Engineer: A leucine on one loop of the target sits among side chains from three binder helices. The target is an FlgD Ig-like domain-containing protein from the FCB group, with this sequence: MQLKQNYPNPFNPATTIPFALSADLFANGHRPVVSLKIYNVLAQLVATPILQGSGEQVDNLQLSCSSATECSFSAYWDGNVRSTGQQAASGVYIYQLVVDGRRFTKKMIIMK

The starting minibinder has 89 residues: NYEEDEIFEIELKAKSEEEDGEGEGVAKYSVLYAMYEEIKSSDSIRFLRELLKEVDRIRKNTPVNELQARALDFYERLIKRKIKELEAQ

Predicted complex (target, then binder):
Amino acid sequence: MQLKQNYPNPFNPATTIPFALSADLFANGHRPVVSLKIYNVLAQLVATPILQGSGEQVDNLQLSCSSATECSFSAYWDGNVRSTGQQAASGVYIYQLVVDGRRFTKKMIIMK
Amino acid sequence: NYEEDEIFEIELKAKSEEEDGEGEGVAKYSVLYAMYEEIKSSDSIRFLRELLKEVDRIRKNTPVNELQARALDFYERLIKRKIKELEAQ
């Protein structure tokens, strides 16, 4: 499984965060639970992006896959801070994918 | 404060590995450690200077808890040391 680099990066105001889950995570009827969260440099939660296609926030979201090898997903963040509704300031942000307790992180950059 | 920075680095790594994946508005050790790794691995003085400005802005404008205050001090010192190292090359 793989957390991928967001695009565009740097970005203003919106970005796409691709990730891929291997089909073996879905074996034996298992349906992985996924969260993707965006943090600032102090690890304060900034936003939870939405899954493209469904529009659901990627927060303890149960996913399905019909592919034999790998399923690709994309999350979308419009650049707004959830708590204020304002656009996030220029700076460095960390996004973290959690899949059944396993964590993957990458950085992204807002440049206005 | 090199000794405090070494202790904090060890604490962040250890706590990051113990973290259960839950975080609800409280600073997450895994994210704090990831930011440390981004600073440590950077070869860009421009990025580091912009990040230092960001740290300064946060210190002036955002109330923080004790862990976050330690992290800000740690990042500031690490960034300044890294810039000095890169400028000496």

Analyst: The structures and binding changes are all computed by a model that judges predicted interfaces, and none is measured.

Engineer: Compared with the start, does changing the binder's S to I at position 30 and Q to E at position 68 improve binding?

Analyst: No, predicted binding declines. On helix 2, I30 still touches target R103 but loses serine's hydrogen bond to target Q96. On helix 4, E68 leaves that leucine, target L42, and hydrogen-bonds to target Q44. Neither mutation can be blamed alone.

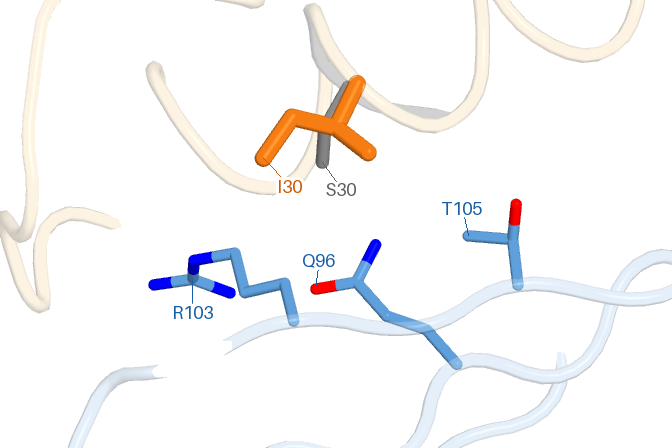
S to I at position 30, with the old side chain gray, the new one orange, and target Q96, R103 and T105 blue. In every panel, a dashed line is a polar contact in that particular model; the discussion ignores those that don't recur across predictions.

Engineer: Would R to E at position 46 tighten or loosen the grip?

Analyst: Neither, the model suggests. This helix 3 position has no steady target contact with either charge, so the start remains the current lead.

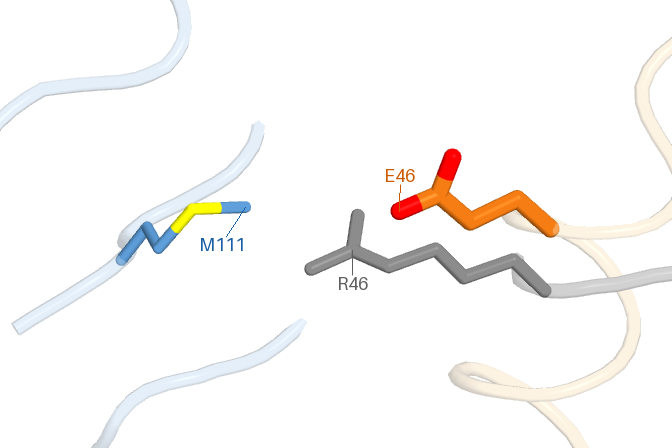
R to E at position 46, with target M111.

Engineer: What's the verdict on Q to I at position 68?

Analyst: Unfavourable, with far weaker predicted binding. Isoleucine still touches target L42, but the binder shifts: V31 loses target Y39 and A43, and S30 loses its bond to target Q96. A branched, nonpolar side chain may seat poorly here.

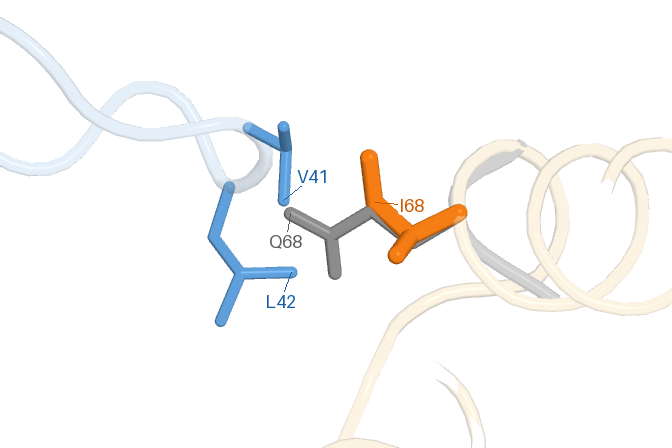
Q to I at position 68 near target V41 and L42, with the old binder overlaid on the new pose.

Engineer: What happens to affinity with D to W at position 20?

Analyst: Predicted affinity falls. This loop aspartate only grazes target R103, and tryptophan only grazes target G101. Losing a negative charge near arginine may matter, but the contacts explain little.

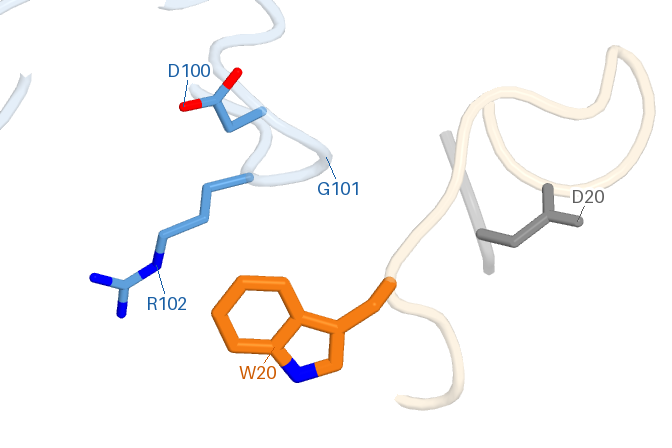
D to W at position 20 near target D100, G101 and R102, with the old binder overlaid on the new pose.

Engineer: Does I to A at position 7, with K to Q at position 28, improve binding?

Analyst: Yes, predicted binding improves, and this becomes the current lead. Position 7 on helix 1 makes no lasting target contact either way. On helix 2, Q28 rests against target A43, which lysine only brushes, and binder Q68 gains a hydrogen bond to target Q44. The fit looks closer, though neither mutation is isolated.

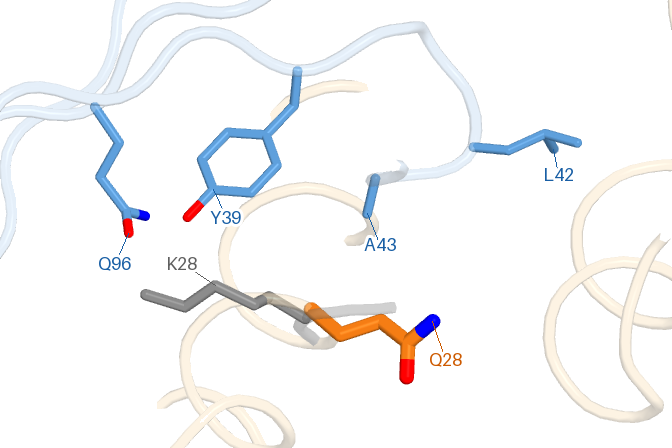
K to Q at position 28, with target Y39, L42, A43 and Q96.

Engineer: Would Q to M at position 28 plus M to R at position 35 tighten or loosen the grip?

Analyst: Loosen it greatly, in the prediction. In the current lead, Q28 meets target A43, and M35 on helix 2 covers target V41, V92 and I94. Burying a charge in that nonpolar patch could be costly, but the double mutant cannot be placed reliably, so there are no new contacts to inspect.

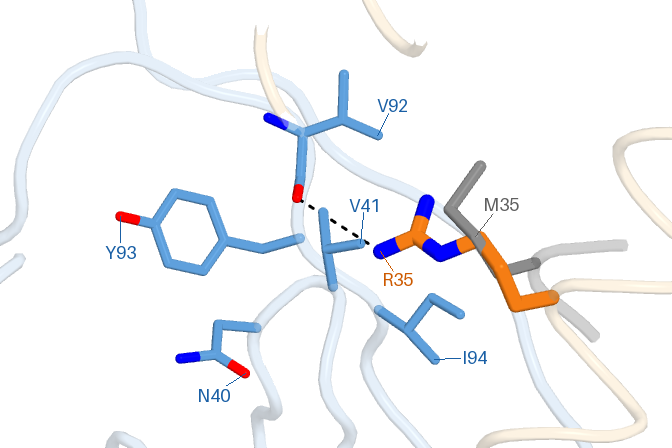
M to R at position 35, with target V41, V92 and I94.

Engineer: What's the verdict on G to P at position 21?

Analyst: Neutral, with predicted binding unchanged. Neither loop residue holds a target contact. Binder Q68 loses its bond to target Q44 at no evident cost, and the mutation is not kept.

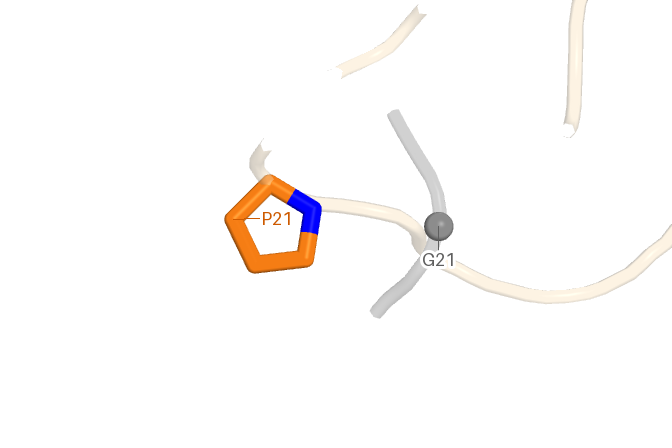
G to P at position 21, with the old binder overlaid on the new pose and no target residue close enough to draw.

Engineer: What happens to affinity with E to Q at position 54 and Y to F at position 75?

Analyst: Computed affinity holds steady. On helix 3, Q54 keeps glutamate's contacts with target G91 and V92, including the hydrogen bond to the V92 backbone, and adds target V41. On helix 4, Y75 skims target V41, whereas F75 leans on target L42. The extra packing brings no net gain, and the current lead stays.

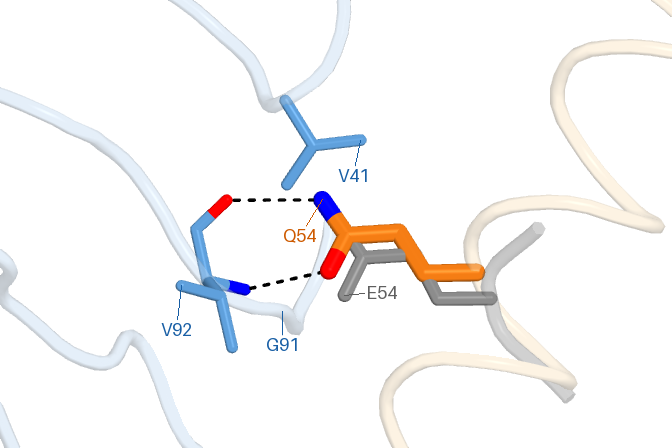
E to Q at position 54, with target V41, G91 and V92.

Engineer: Does V to T at position 31 improve on the current lead?

Analyst: No, predicted binding declines sharply. Both helix 2 residues sit against target Y39, A43 and I94, but threonine replaces a methyl with a hydroxyl, which may be buried without a partner in this design. The binder's hydrogen bonds to target Q96 and Q44 also disappear.

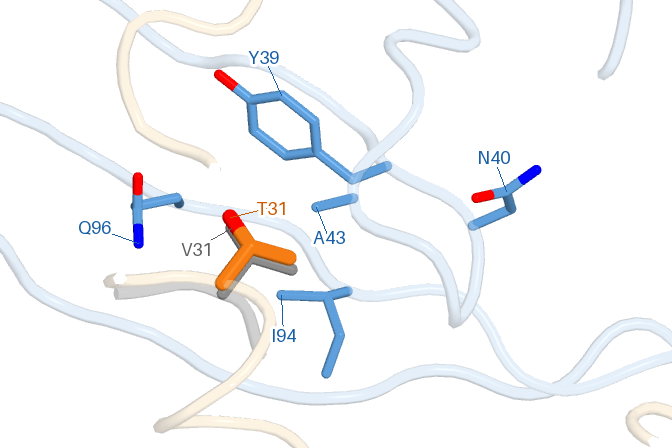
V to T at position 31, with target Y39, A43, I94 and Q96.

Engineer: Would E to Q at position 54 alone tighten or loosen the grip?

Analyst: Likely neither, by the prediction, so glutamate stays. Glutamine preserves the packing against target G91 and V92 and the backbone hydrogen bond. That suggests shape and hydrogen bonding matter more here than charge.

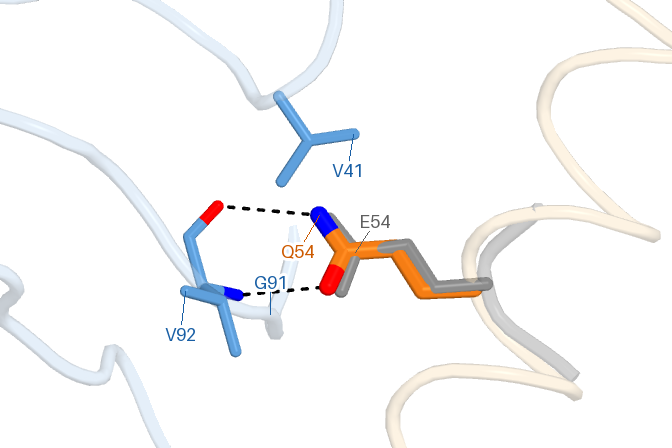
E to Q at position 54, beside target V41, G91 and V92.

Engineer: What's the verdict on E to Y at position 22 with V to W at position 31?

Analyst: Unfavourable, with much weaker modelled binding. Loop position 22 hardly meets the target either way. W31 keeps valine's partners and reaches target Q96 and T105, but the binder shifts, and its L32 comes off target A43. Tryptophan may be too bulky, though its effect isn't isolated.

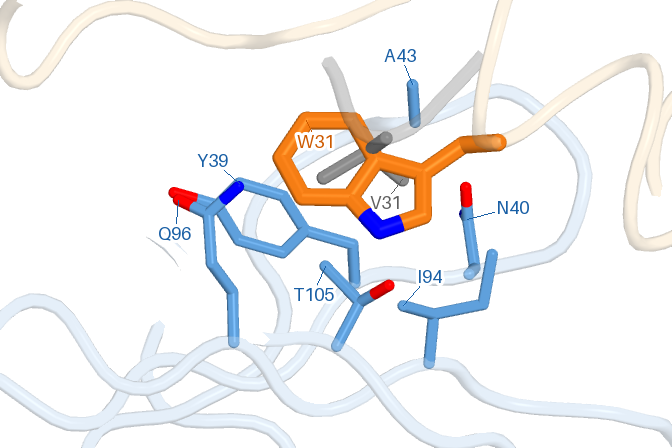
V to W at position 31, with target Y39, A43, I94, Q96 and T105.

Engineer: What happens to affinity with E to Y at position 54?

Analyst: Predicted affinity falls steeply. Tyrosine lies against target S90 and G91, giving up both the packing and the hydrogen bond at target V92. Binder Q68 also loses target Q44. The rigid ring probably cannot place its hydroxyl where glutamate's oxygen sits.

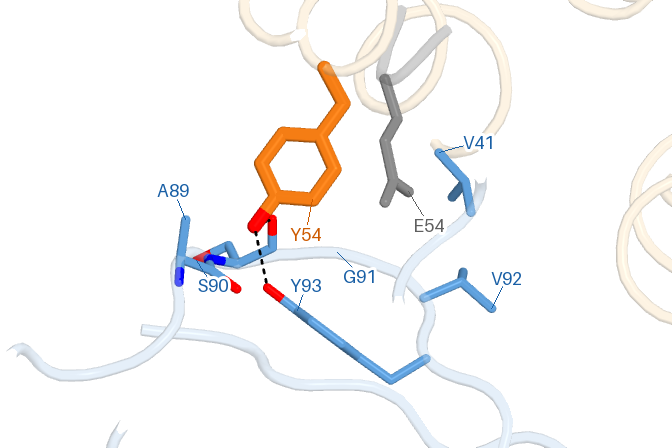
E to Y at position 54, with target S90, G91 and V92.

Engineer: Does Q to V at position 68 improve binding?

Analyst: No, computed binding is far weaker. Valine keeps target L42 but loses glutamine's packing and hydrogen bond with target Q44, while binder L32 slips off target L42. Together with isoleucine, this suggests the position dislikes nonpolar side chains that branch near the backbone.

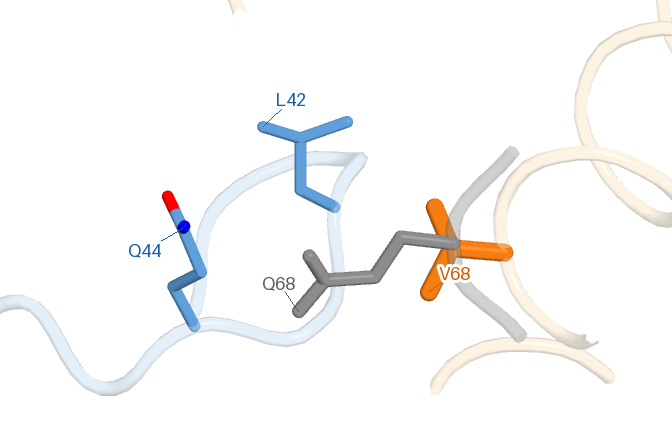
Q to V at position 68, with target L42 and Q44.

Engineer: Would I to L at position 58 tighten or loosen the grip?

Analyst: Tighten it, the model predicts, making this the current lead. Both helix 3 residues press against target L42, and binder Q68 actually loses its contact there. Leucine's shape may fit better, but the contacts don't explain the gain.

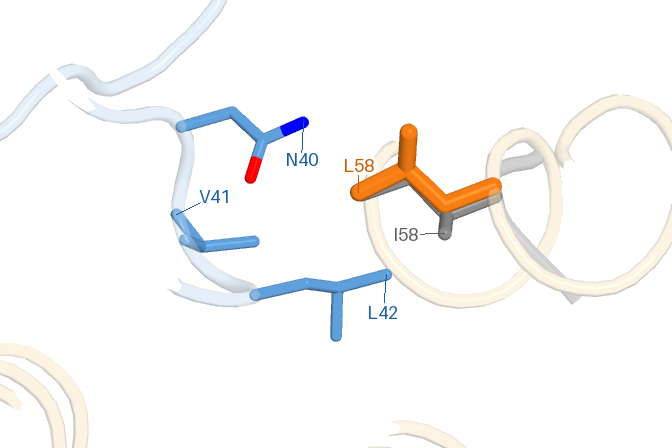
I to L at position 58, with target N40, V41 and L42.

Engineer: What's the verdict on A to W at position 27 with E to H at position 54?

Analyst: Unfavourable, with far weaker binding expected. On helix 2, W27 lies across target Q96, V98 and R103, where alanine makes only glancing contact. H54 keeps the bond to the target V92 backbone but stops packing against that residue. Binder G21 and P63 lose backbone hydrogen bonds to target R103 and Q44, respectively. Either ring could be disturbing the fit.

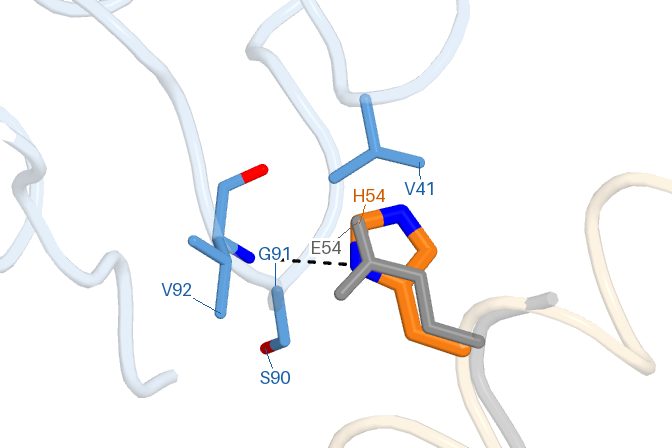
E to H at position 54, with target V41, S90, G91 and V92.

Engineer: What happens to affinity with S to A at position 30 and E to F at position 50?

Analyst: Predicted affinity rises, and both mutations join the current lead. On helix 3, E50 has no steady partner, whereas F50 covers target G91, V92, I109 and M111. A30 gives up serine's hydrogen bond to target Q96, but the backbone of binder A27 forms one instead. Covering the nonpolar patch plausibly helps, although the credit belongs to the pair.

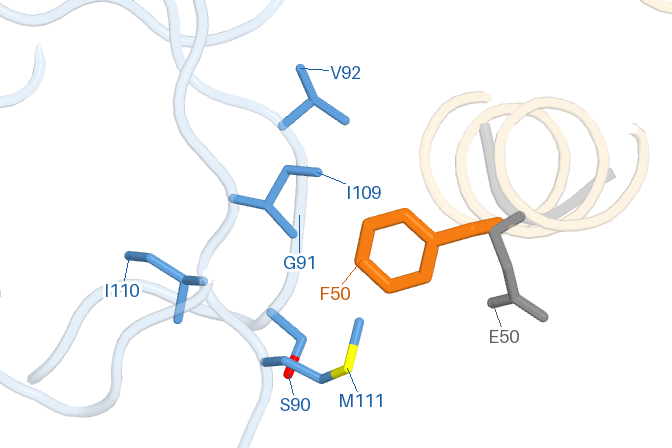
E to F at position 50, with target G91, V92, I109 and M111.

Engineer: Does V to T at position 31, with V to L at position 64, improve binding?

Analyst: No, predicted binding is on a par, so neither is kept. T31 retains target Y39, A43 and I94 and now hydrogen-bonds to target Q96. In a binder loop, L64 settles against target L42, which valine only brushes. A satisfied hydroxyl or the added packing may explain why threonine is tolerated this time, but the surrounding design also differs.

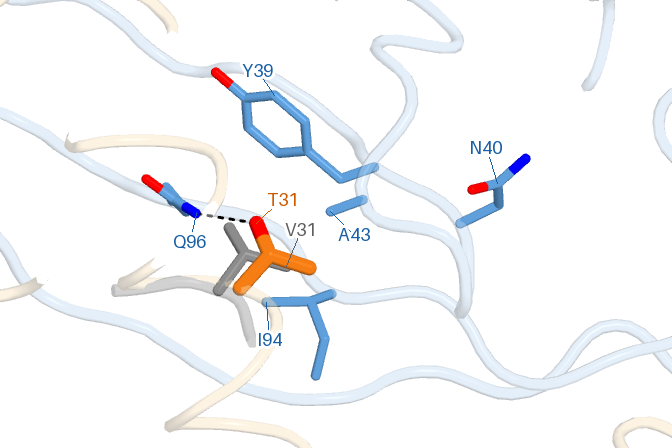
V to T at position 31, beside target Y39, A43, I94 and Q96.

Engineer: Which design is best overall?

Analyst: The current lead, predicted to bind far better than the start. It carries I to A at position 7, K to Q at position 28, S to A at position 30, E to F at position 50 and I to L at position 58. Its interface is confidently modelled, and its sequence is: NYEEDEAFEIELKAKSEEEDGEGEGVAQYAVLYAMYEEIKSSDSIRFLRFLLKEVDRLRKNTPVNELQARALDFYERLIKRKIKELEAQ

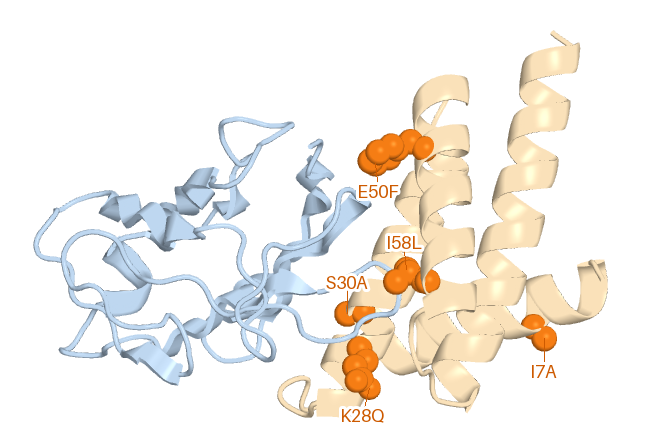
The whole final complex, with the target pale blue, the binder pale orange and side chains that differ from the start as orange spheres.

Engineer: So what does this target want from a binder?

Analyst: The predictions favour well-fitted nonpolar side chains on its nonpolar patches. Binder L32, L58 and L72 surround target L42. A compact V31 suits target Y39, A43 and I94. Binder M35, F47, F50 and L51 gather around target V92, with F50 extending to target I109 and M111.

Polar contacts complete the interface. The predictions favour glutamate or glutamine at binder position 54, bonding to the target V92 backbone, and glutamine at 68, beside target L42 and Q44. Binder Q28 rests on target A43. Binder E38 forms a salt bridge with target K107, and binder R57 bonds to the target S90 backbone, though no mutation tests those two.

They argue against isoleucine or valine at 68, tyrosine at 54, tryptophan at 20 and, probably, an unpartnered hydroxyl at 31. Arginine at 35, histidine at 54 and tryptophan at 27 or 31 also look risky, though each appears only alongside another mutation.